# Fitting a minibinder to a ribonuclease P subunit

A lone cysteine sits in a loop at our site on probable ribonuclease P protein subunit 3 from Schizosaccharomyces pombe. It shares the site with several leucines and arginines, and our binder is a helical protein of 67 residues. All structures and binding outcomes here are computed predictions, not measurements.

Target sequence: MFIDLNVVWPTLGVKDLNLVKTVKTLERLGYTAIALNYQYDGKLQNVIKNPIVKELYPEQKIKIYSRITLTIESMPQNKVLSNVTKEFDILAIRPIGDRLLQQTCSDLEFDILSIDFTQRLPFYLKHTFMGLAVSRDIGIEISYSSGLRDVSNRRNLITNATSLVRATRGRGIIVTSETRTPLECRAGFDVINLATFWDLKQDQARKSVGESCRSVLLHAETRRDTYRSILNGCH

Starting binder: SNFDFFLDFFISLDFKALLFALESLRTKRGQEKAREFLRNEIKKFKPGISDEEAEELAKEAVEYLKS

A model of the two together, with the target as the first chain:
Amino acid sequence: MFIDLNVVWPTLGVKDLNLVKTVKTLERLGYTAIALNYQYDGKLQNVIKNPIVKELYPEQKIKIYSRITLTIESMPQNKVLSNVTKEFDILAIRPIGDRLLQQTCSDLEFDILSIDFTQRLPFYLKHTFMGLAVSRDIGIEISYSSGLRDVSNRRNLITNATSLVRATRGRGIIVTSETRTPLECRAGFDVINLATFWDLKQDQARKSVGESCRSVLLHAETRRDTYRSILNGCH
Amino acid sequence: SNFDFFLDFFISLDFKALLFALESLRTKRGQEKAREFLRNEIKKFKPGISDEEAEELAKEAVEYLKS
């Protein structure tokens, strides 16, 4: 049973010609759950409306979660972050720059660390900060579809994924597609084989598309329940 | 429809084979290699298909990957 926690929610939403076909393709490939990912780079002031539709076609058997990925250029307060993103099941953070990456790993309350693998990773991807994120049960994401689209991205993906696997010792890794089209979808065993090229052990590669993704889902549920308990305690 | 055929065909290719086709399509010279590769893979995927039908499907497959 396979899980893909990053399937792109397209700009056109349900009007996108590929969305339903993409999700149907993942269902046919043996994925039992996915997260549709709303990528957001706007201001963190108001509650962000969740545009994601979880029932896309008749007799849908695949479970859909909603994910928001925030690209941040400065540290938000955790209280603001939780409030602004409360309509989404899963919170992912894409920090810009080395200093912000380190602060995110240590201080922010979120579920998935998202890194742009199409660019050169920060030179100081240190075991300390990756280990801190892993110890907090944060999923460390490697997405592969950028390597399908472009040679430069493919080379950067291989280099960056290998470095990240070494920095985490293969712990806490989740492998996702970041797919926008049916043609970018890959069978779970094909993804497992790809991940072993990044020096993930066979068992770690299997976990990265299954058990580790379930751990992220449980972490996200606990985080949201804790936020609700804090709000209720502040009557 | 031809989309459903191409979807089933493309997801049947392993990652390495798909990357070979995509890499070949980057150049004009490679477009012929990609078409020949895809034709041969289509014949494996749908045994019994005529050479003529496989060639037409391969041309369509190339256009689909380029879009």
């Amino acid at each position: 049973m396979f899980i893909d926690l990053n399937v792109v929610w397209p700009t056109l939403g349900v009007k996108d010609l590929n969305l339903v076909k993409t999700v149907k393709t993942l269902e046919r490939l043996g994925y039992t759950a996915i997260a549709l990912n709303y990528q957001y780079d706007g201001k963190l002031q108001n509650v962000i409306k969740n545009p994601i539709v979880k029932e896309l076609y008749p007799e849908q058997k695949i479970k859909i979660y909603s994910r928001i990925t925030l690209t941040i250029e400065s540290m938000p307060q955790n209280k603001v972050l939780s409030n602004v993103t409360k309509e989404f099941d899963i919170l992912a953070i894409r920090p810009i720059g080395d200093r912000l990456l380190q602060q995110t790993c240590s201080d922010l309350e979120f579920d998935i660390l998202s890194i742009d693998f199409t660019q050169r990773l920060p030179f100081y991807l240190k075991h300390t900060f990756m280990g801190l994120a892993v110890s907090r049960d944060i999923g460390i994401e490697i997405s592969y579809s950028s390597g399908l689209r472009d040679v430069s991205n493919r080379r950067n993906l291989i280099t960056n994924a290998t470095s990240l696997v070494r920095a985490t010792r293969g712990r806490g890794i989740i492998v996702t597609s970041e797919t926008r089209t049916p043609l970018e979808c890959r069978a779970g065993f094909d993804v497992i084989n790809l991940a072993t090229f990044w020096d993930l052990k066979q068992d770690q590669a299997r976990k990265s598309v299954g058990e580790s993704c379930r751990s992220v889902l449980l972490h996200a549920e606990t985080r949201r329940d804790t936020y609700r308990s804090i709000l209720n305690g502040c009557h | 429809s031809n989309f459903d055929f191409f979807l089933d065909f493309f997801i049947s290719l392993d990652f390495k084979a798909l990357l070979f086709a995509l890499e070949s399509l980057r150049t004009k010279r490679g477009q012929e290699k990609a078409r020949e590769f895809l034709r041969n893979e289509i014949k494996k995927f749908k045994p019994g298909i005529s050479d003529e039908e496989a060639e037409e499907l391969a041309k369509e497959a190339v256009e689909y990957l380029k879009s």

Each design modifies the best design so far, and its substitutions carry forward only if it takes over that role. Residues belong to the binder unless marked as the target's.

## The first two helices and their connecting loop

The first design combines I11N in helix 1, D14S in the following loop, and K16F and L19A in helix 2. The starting binder cannot be placed reliably on the target, so the old contacts are unknown. Applied to it, these substitutions strongly favor predicted binding, and all four carry forward.

N11 rests against target L29 and hydrogen-bonds to the backbone of target P182 and C185. F16 meets target L194 and F197, A19 fits against target L148 and R154, and S14 grazes target R186 and D190. Removing a negative charge near that aspartate and adding a ring over a nonpolar patch could both help, but no substitution can be credited alone.

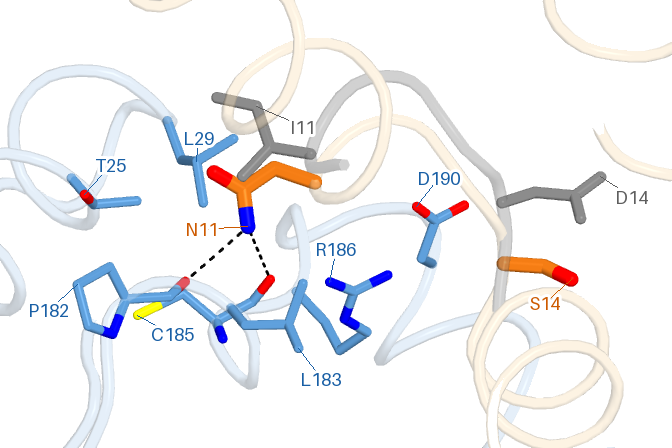
I11N and D14S near target L29, P182, C185 and D190, with old side chains gray, new ones orange and target residues blue. Here and below, any dashes link polar atoms that lie close in one sampled model; the text follows the consensus of the predictions, so the two can differ.

Next come L7I and A19N, where L7 touches target P182 and A19 touches target L148 and R154. The predicted consequence is greatly weakened binding. I7 adds target T25, and N19 hydrogen-bonds to target R154 and the backbone of target G147 and L148, but L18 loses target L148. Polar groups must shed water to enter an interface, and the new bonds may not repay that cost and the disturbed packing.

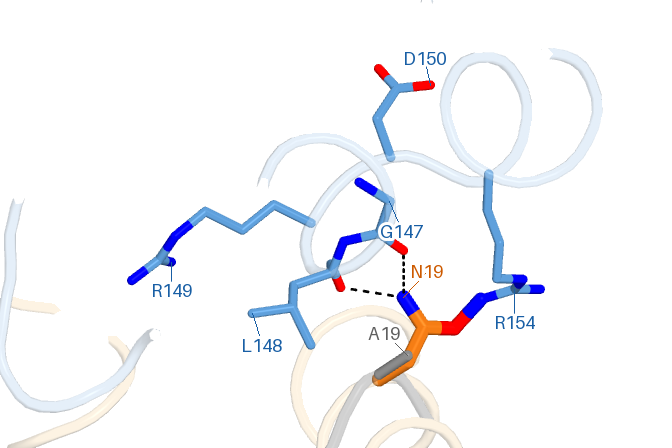
A19N beside target G147, L148 and R154.

D8E, A17Q and E23D alter a salt bridge to target R28, an alanine with no lasting contact, and a glutamate that touches target V151 and pairs with target R154. The modelled result is likely a wash. D23 keeps both partners, and although E8 lets go of target R28, D4 takes over the salt bridge, perhaps compensating.

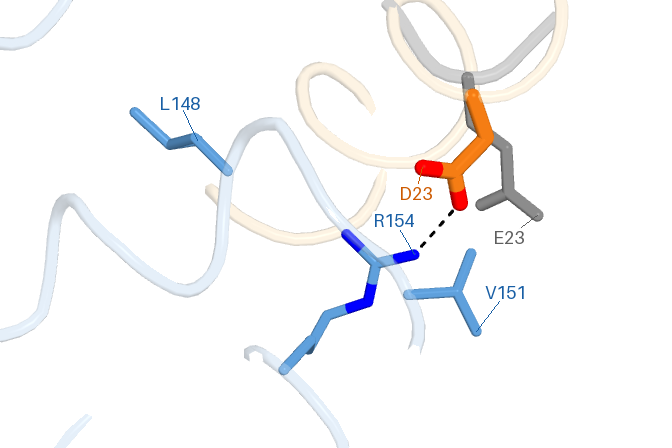
E23D with target L148, V151 and R154.

N11L, S14D and A19L replace the asparagine bonded to the target backbone, the serine near target D190 and the alanine against target L148 and R154. The combination seems to hurt predicted binding badly. L11 touches target T25 and C185 without the hydrogen bonds, L19 keeps only target R154, and D14 lies close to target D190. Repulsion between the two aspartates is one plausible cause, and extra bulk at 19 is another.

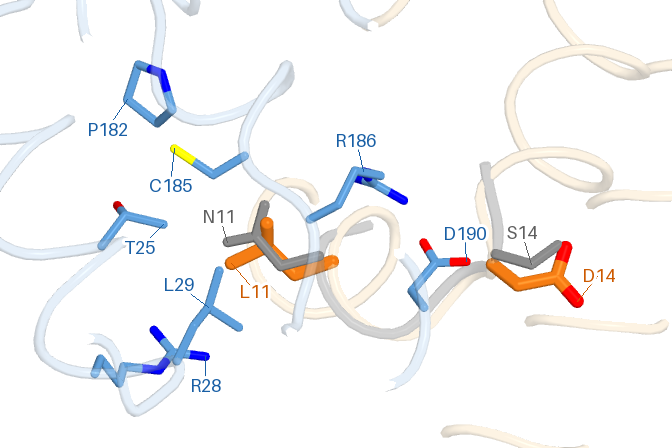
N11L and S14D near target T25, C185 and D190.

## Helix 2 and the loop beyond it

F16N and E23Y change the ring lying on target L194 and F197 and the acid paired with target R154. In terms of predicted binding, they make the binder far inferior to the best design so far. No dependable bound arrangement emerges. Giving up nonpolar packing and a salt bridge together may be too costly.

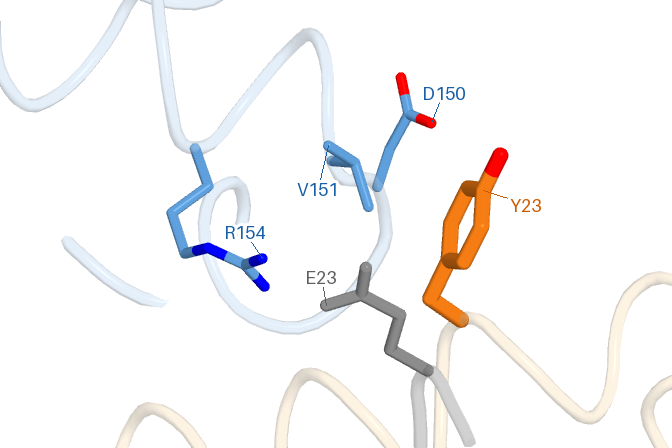
E23Y with target D150, V151 and R154.

Another design pairs E23D with S24Q. E23 touches target V151 and R154, while S24 has no regular partner. Applied to the best design so far, the pair favors predicted binding and carries forward. D23 keeps the salt bridge, Q24 stays free, and L7 gains target K21, while A19 loses target R154 and L22 loses target R149. These contacts do not readily explain the gain, and E23D has already appeared in a neutral design.

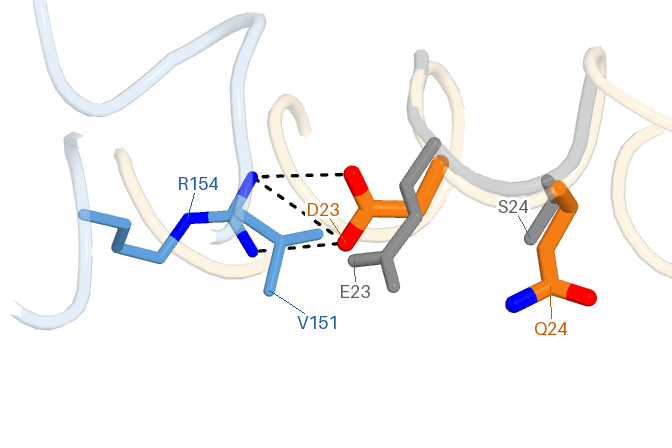
E23D and S24Q near target V151 and R154.

N11I, S14H and R26G replace two residues that hydrogen-bond to the target backbone, N11 at target P182 and C185 and R26 at target R149, plus the serine skimming target R186 and D190. The computed consequence is preserved binding. I11 lies against target T25 and L29, and H14 touches as lightly as serine did. Nonpolar packing may make up for lost hydrogen bonds at position 11.

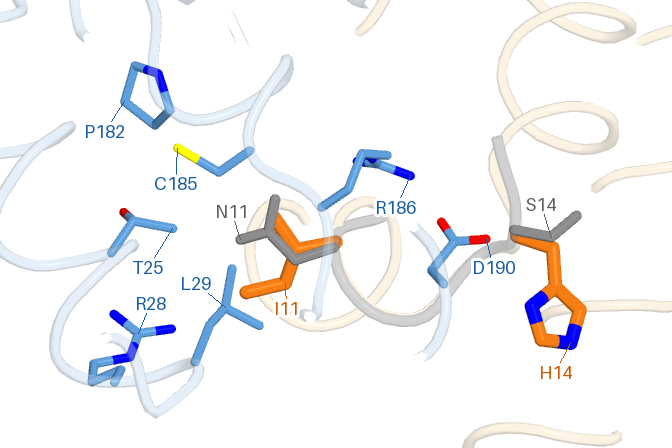
N11I and S14H near target T25, L29, R186 and D190.

## Around target L148 and R186

L7M, N11W, F15R and R26Y come together. L7 touches target K21 and P182, and N11 and R26 bond to the target backbone. F15 nestles among target Y144, G147, L148, R154 and L194, with its backbone bonded to target D190. The prediction is that this is likely a major setback. The binder has no trustworthy placement, perhaps because arginine suits the largely nonpolar pocket poorly and brings positive charge toward target R154, though the other changes may contribute.

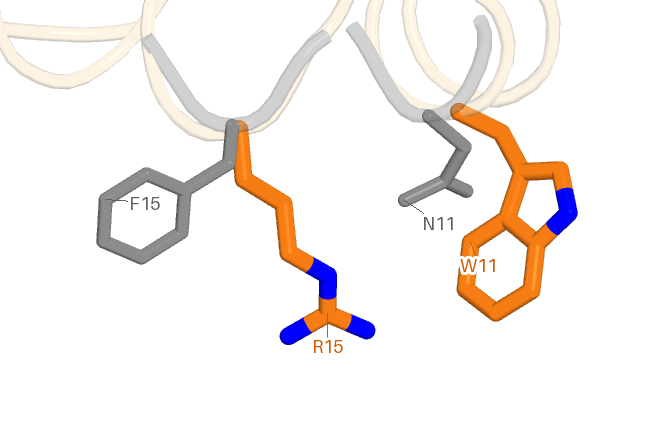
F15R and N11W, with the old binder overlaid on the new pose.

L18Y and D23W put aromatic rings in place of a leucine touching target L148 and L183 and the aspartate paired with target R154. This seems to hurt modelled binding severely. Y18 keeps both leucines and adds target R186, W23 touches target V151, and L65 loses target L183. The missing salt bridge and the added bulk are both suspects.

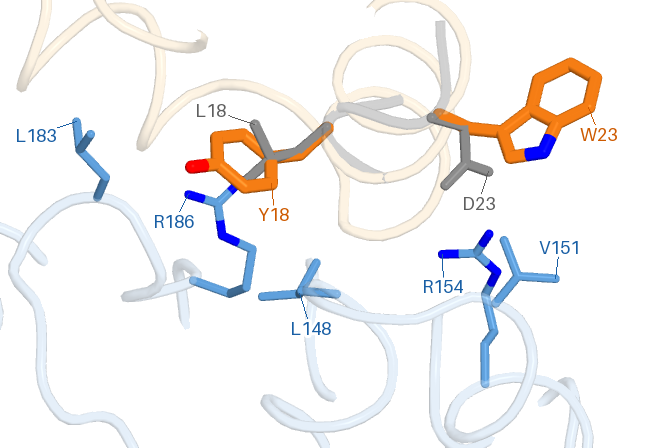
L18Y and D23W among target L148, V151, R154, L183 and R186.

The next design makes N11F, L13F, D23E and V62F. N11 bonds to target P182 and C185, the L13 backbone bonds to target R186, D23 pairs with target R154, and V62 in helix 4 makes no lasting target contact. The result is expected to bind far worse than the best design so far, and its position is uncertain. Glutamate has already been tolerated at 23, so crowding by one or more new rings is the likelier cause.

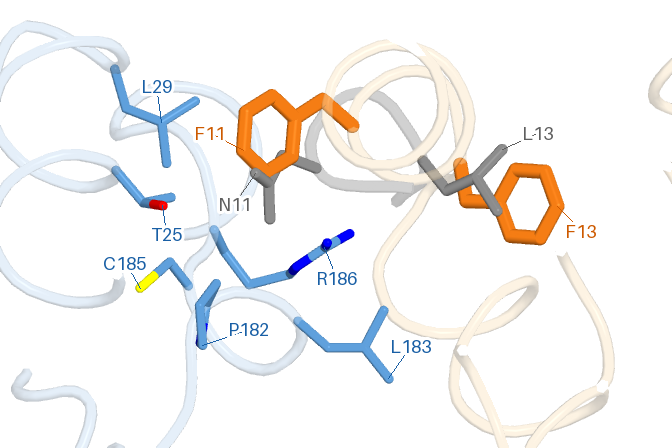
N11F and L13F near target L29, P182, C185 and R186.

## The side facing target R28

D8E, R26P and E36K change the aspartate paired with target R28, the arginine bonded to target R149, and a helix 3 residue with no steady target partner. Applied together, they favor predicted binding and carry forward. E8 now leans on target R28 without a salt bridge, N11 gains a hydrogen bond to that arginine, and neither P26 nor K36 holds the target. The new bond or a proline-stiffened loop might help, but their effects cannot be separated.

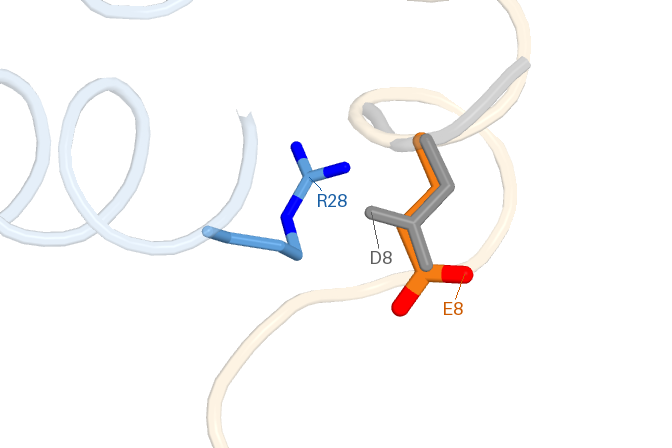
D8E beside target R28.

L7F, L13F, S14D and A19Y affect residues touching, respectively, target K21 and P182, target R186, target R186 and D190, and target L148. The predicted consequence is sharply weakened binding, with no reliable complex to inspect. Aspartate at 14 and a larger residue at 19 again accompany a poor result, which suggests repulsion and crowding.

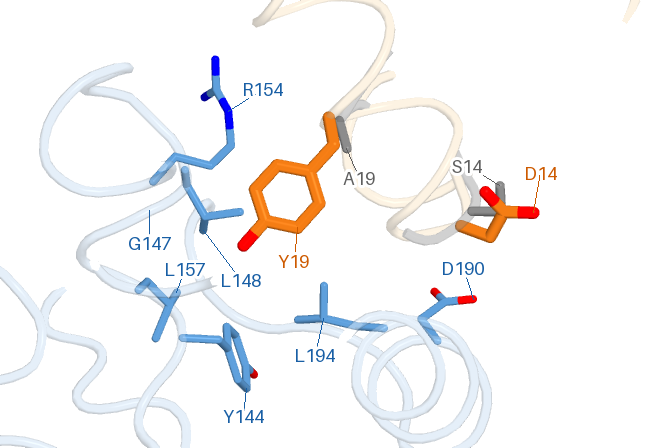
A19Y and S14D near target L148, R154 and D190, with the old binder overlaid on the new pose.

## The binder's amino terminus and helix 2

N2W and F3Q replace an asparagine without a steady partner and a ring resting on target K21. For predicted binding, this is likely a wash. Neither new residue holds the target, and L7 also loses target K21, so packing on that lysine appears dispensable.

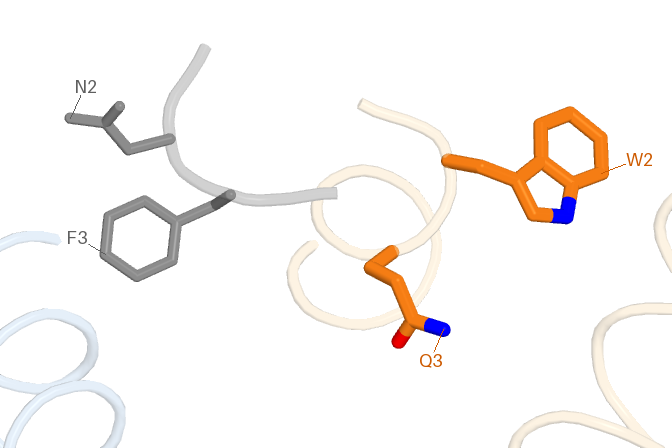
F3Q and N2W, with the old binder overlaid on the new pose.

L7M, L13Y, F15I and A19L alter the leucines at target P182 and R186, the ring in the pocket, and the alanine against target L148. They seem to hurt computed binding greatly, leaving no credible placement. Isoleucine is nonpolar but may not fill a space suited to a flat ring. Leucine at 19, present in other poor designs, could equally be responsible.

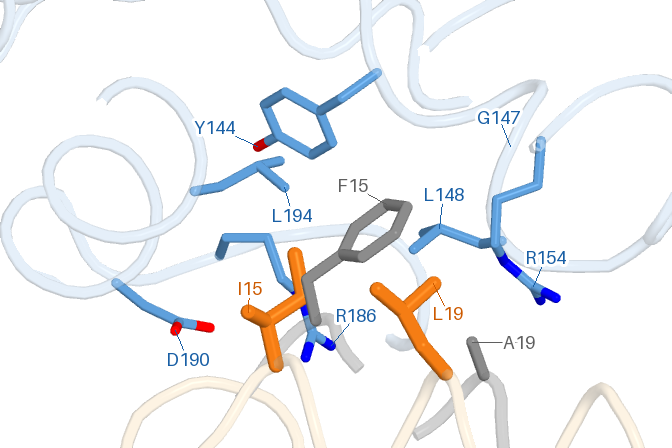
F15I and A19L among target Y144, G147, L148, R154 and L194.

F3Y, F6L and Y64I change the ring on target K21, a ring with no lasting target contact, and a tyrosine brushing target L183. Predicted binding is on par with the best design so far. Y3 keeps the lysine, L6 and I64 have no steady partners, and a few contacts shift elsewhere. The rings at 6 and 64 are apparently unnecessary for this interface.

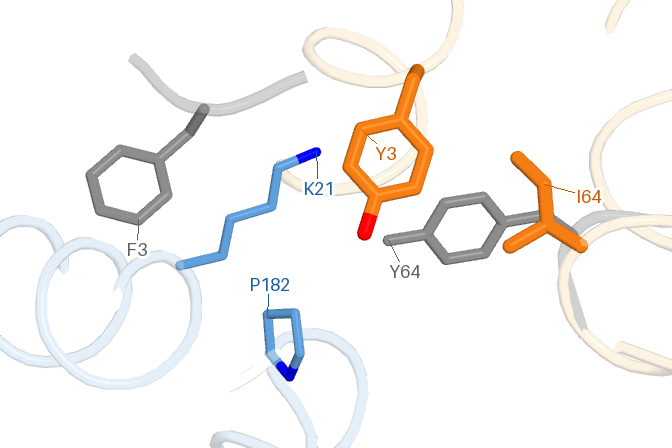
F3Y and Y64I with target K21 and P182, the old binder overlaid on the new pose.

F3Y returns with Q24N, and of the old residues only F3 has a partner, target K21. The pair is binding-neutral in the prediction. Neither new residue makes a lasting contact, which suggests tolerant positions, even though F15 loses its bond to target D190 and A19 slips off target L148.

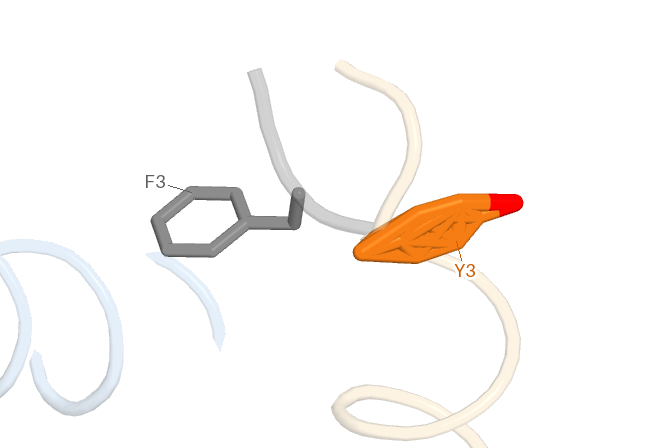
F3Y, with the old binder overlaid on the new pose.

F3Y, E8D and F16K modify contacts with target K21, target R28, and target L194 and F197. The modelled consequence is preserved binding. Y3 grazes the lysine, D8 restores the salt bridge as N11 loses its bond to target R28, and K16 still touches target F197. Lysine's long hydrocarbon stem may supply packing that the shorter asparagine could not.

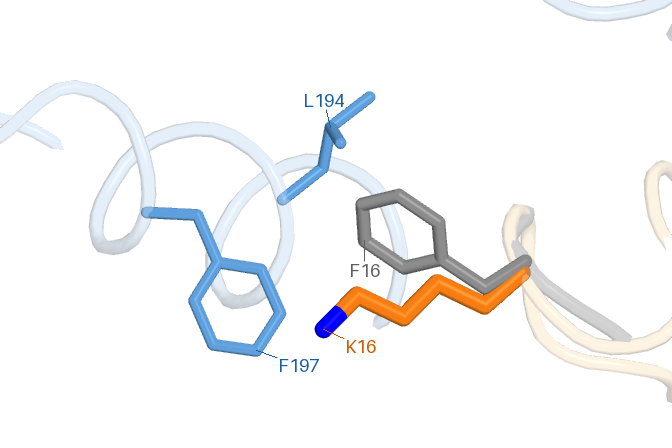
F16K beside target L194 and F197.

## The interface as a whole

The best design overall is the one that adds D8E, R26P and E36K to the inherited I11N, D14S, K16F, L19A, E23D and S24Q. It is predicted to bind far better than the start.

Final binder: SNFDFFLEFFNSLSFFALAFALDQLPTKRGQEKARKFLRNEIKKFKPGISDEEAEELAKEAVEYLKS

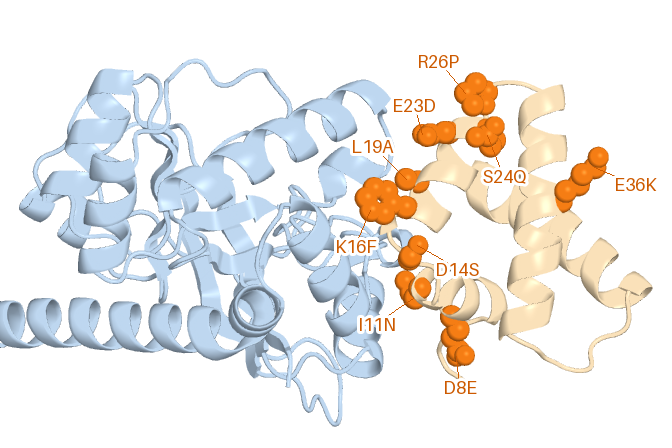
The final complex, with the target pale blue, the binder pale orange and side chains that differ from the start as orange spheres.

The predictions favor a nonpolar face on helix 2: F15 in the pocket by target Y144, L148 and L194, leucines at 18 and 22 against target L148, and a small alanine at 19. Position 16 suits a side chain that reaches target F197, whether phenylalanine or lysine, and position 23 suits an acid paired with target R154.

Toward the amino terminus, L7 covers target P182, an acid at 8 faces target R28, and the backbones of F10 and L13 hold target R186. Position 11 accepts asparagine or isoleucine, and 14 accepts serine or histidine, while 2, 3, 6 and 64 look forgiving.

The predictions disfavor designs that put aspartate at 14 near target D190, enlarge A19, replace F15, or add aromatic rings at 11, 13, 18 or 23. Each of these changes comes in company with others, so they are patterns to avoid whose individual costs remain uncertain.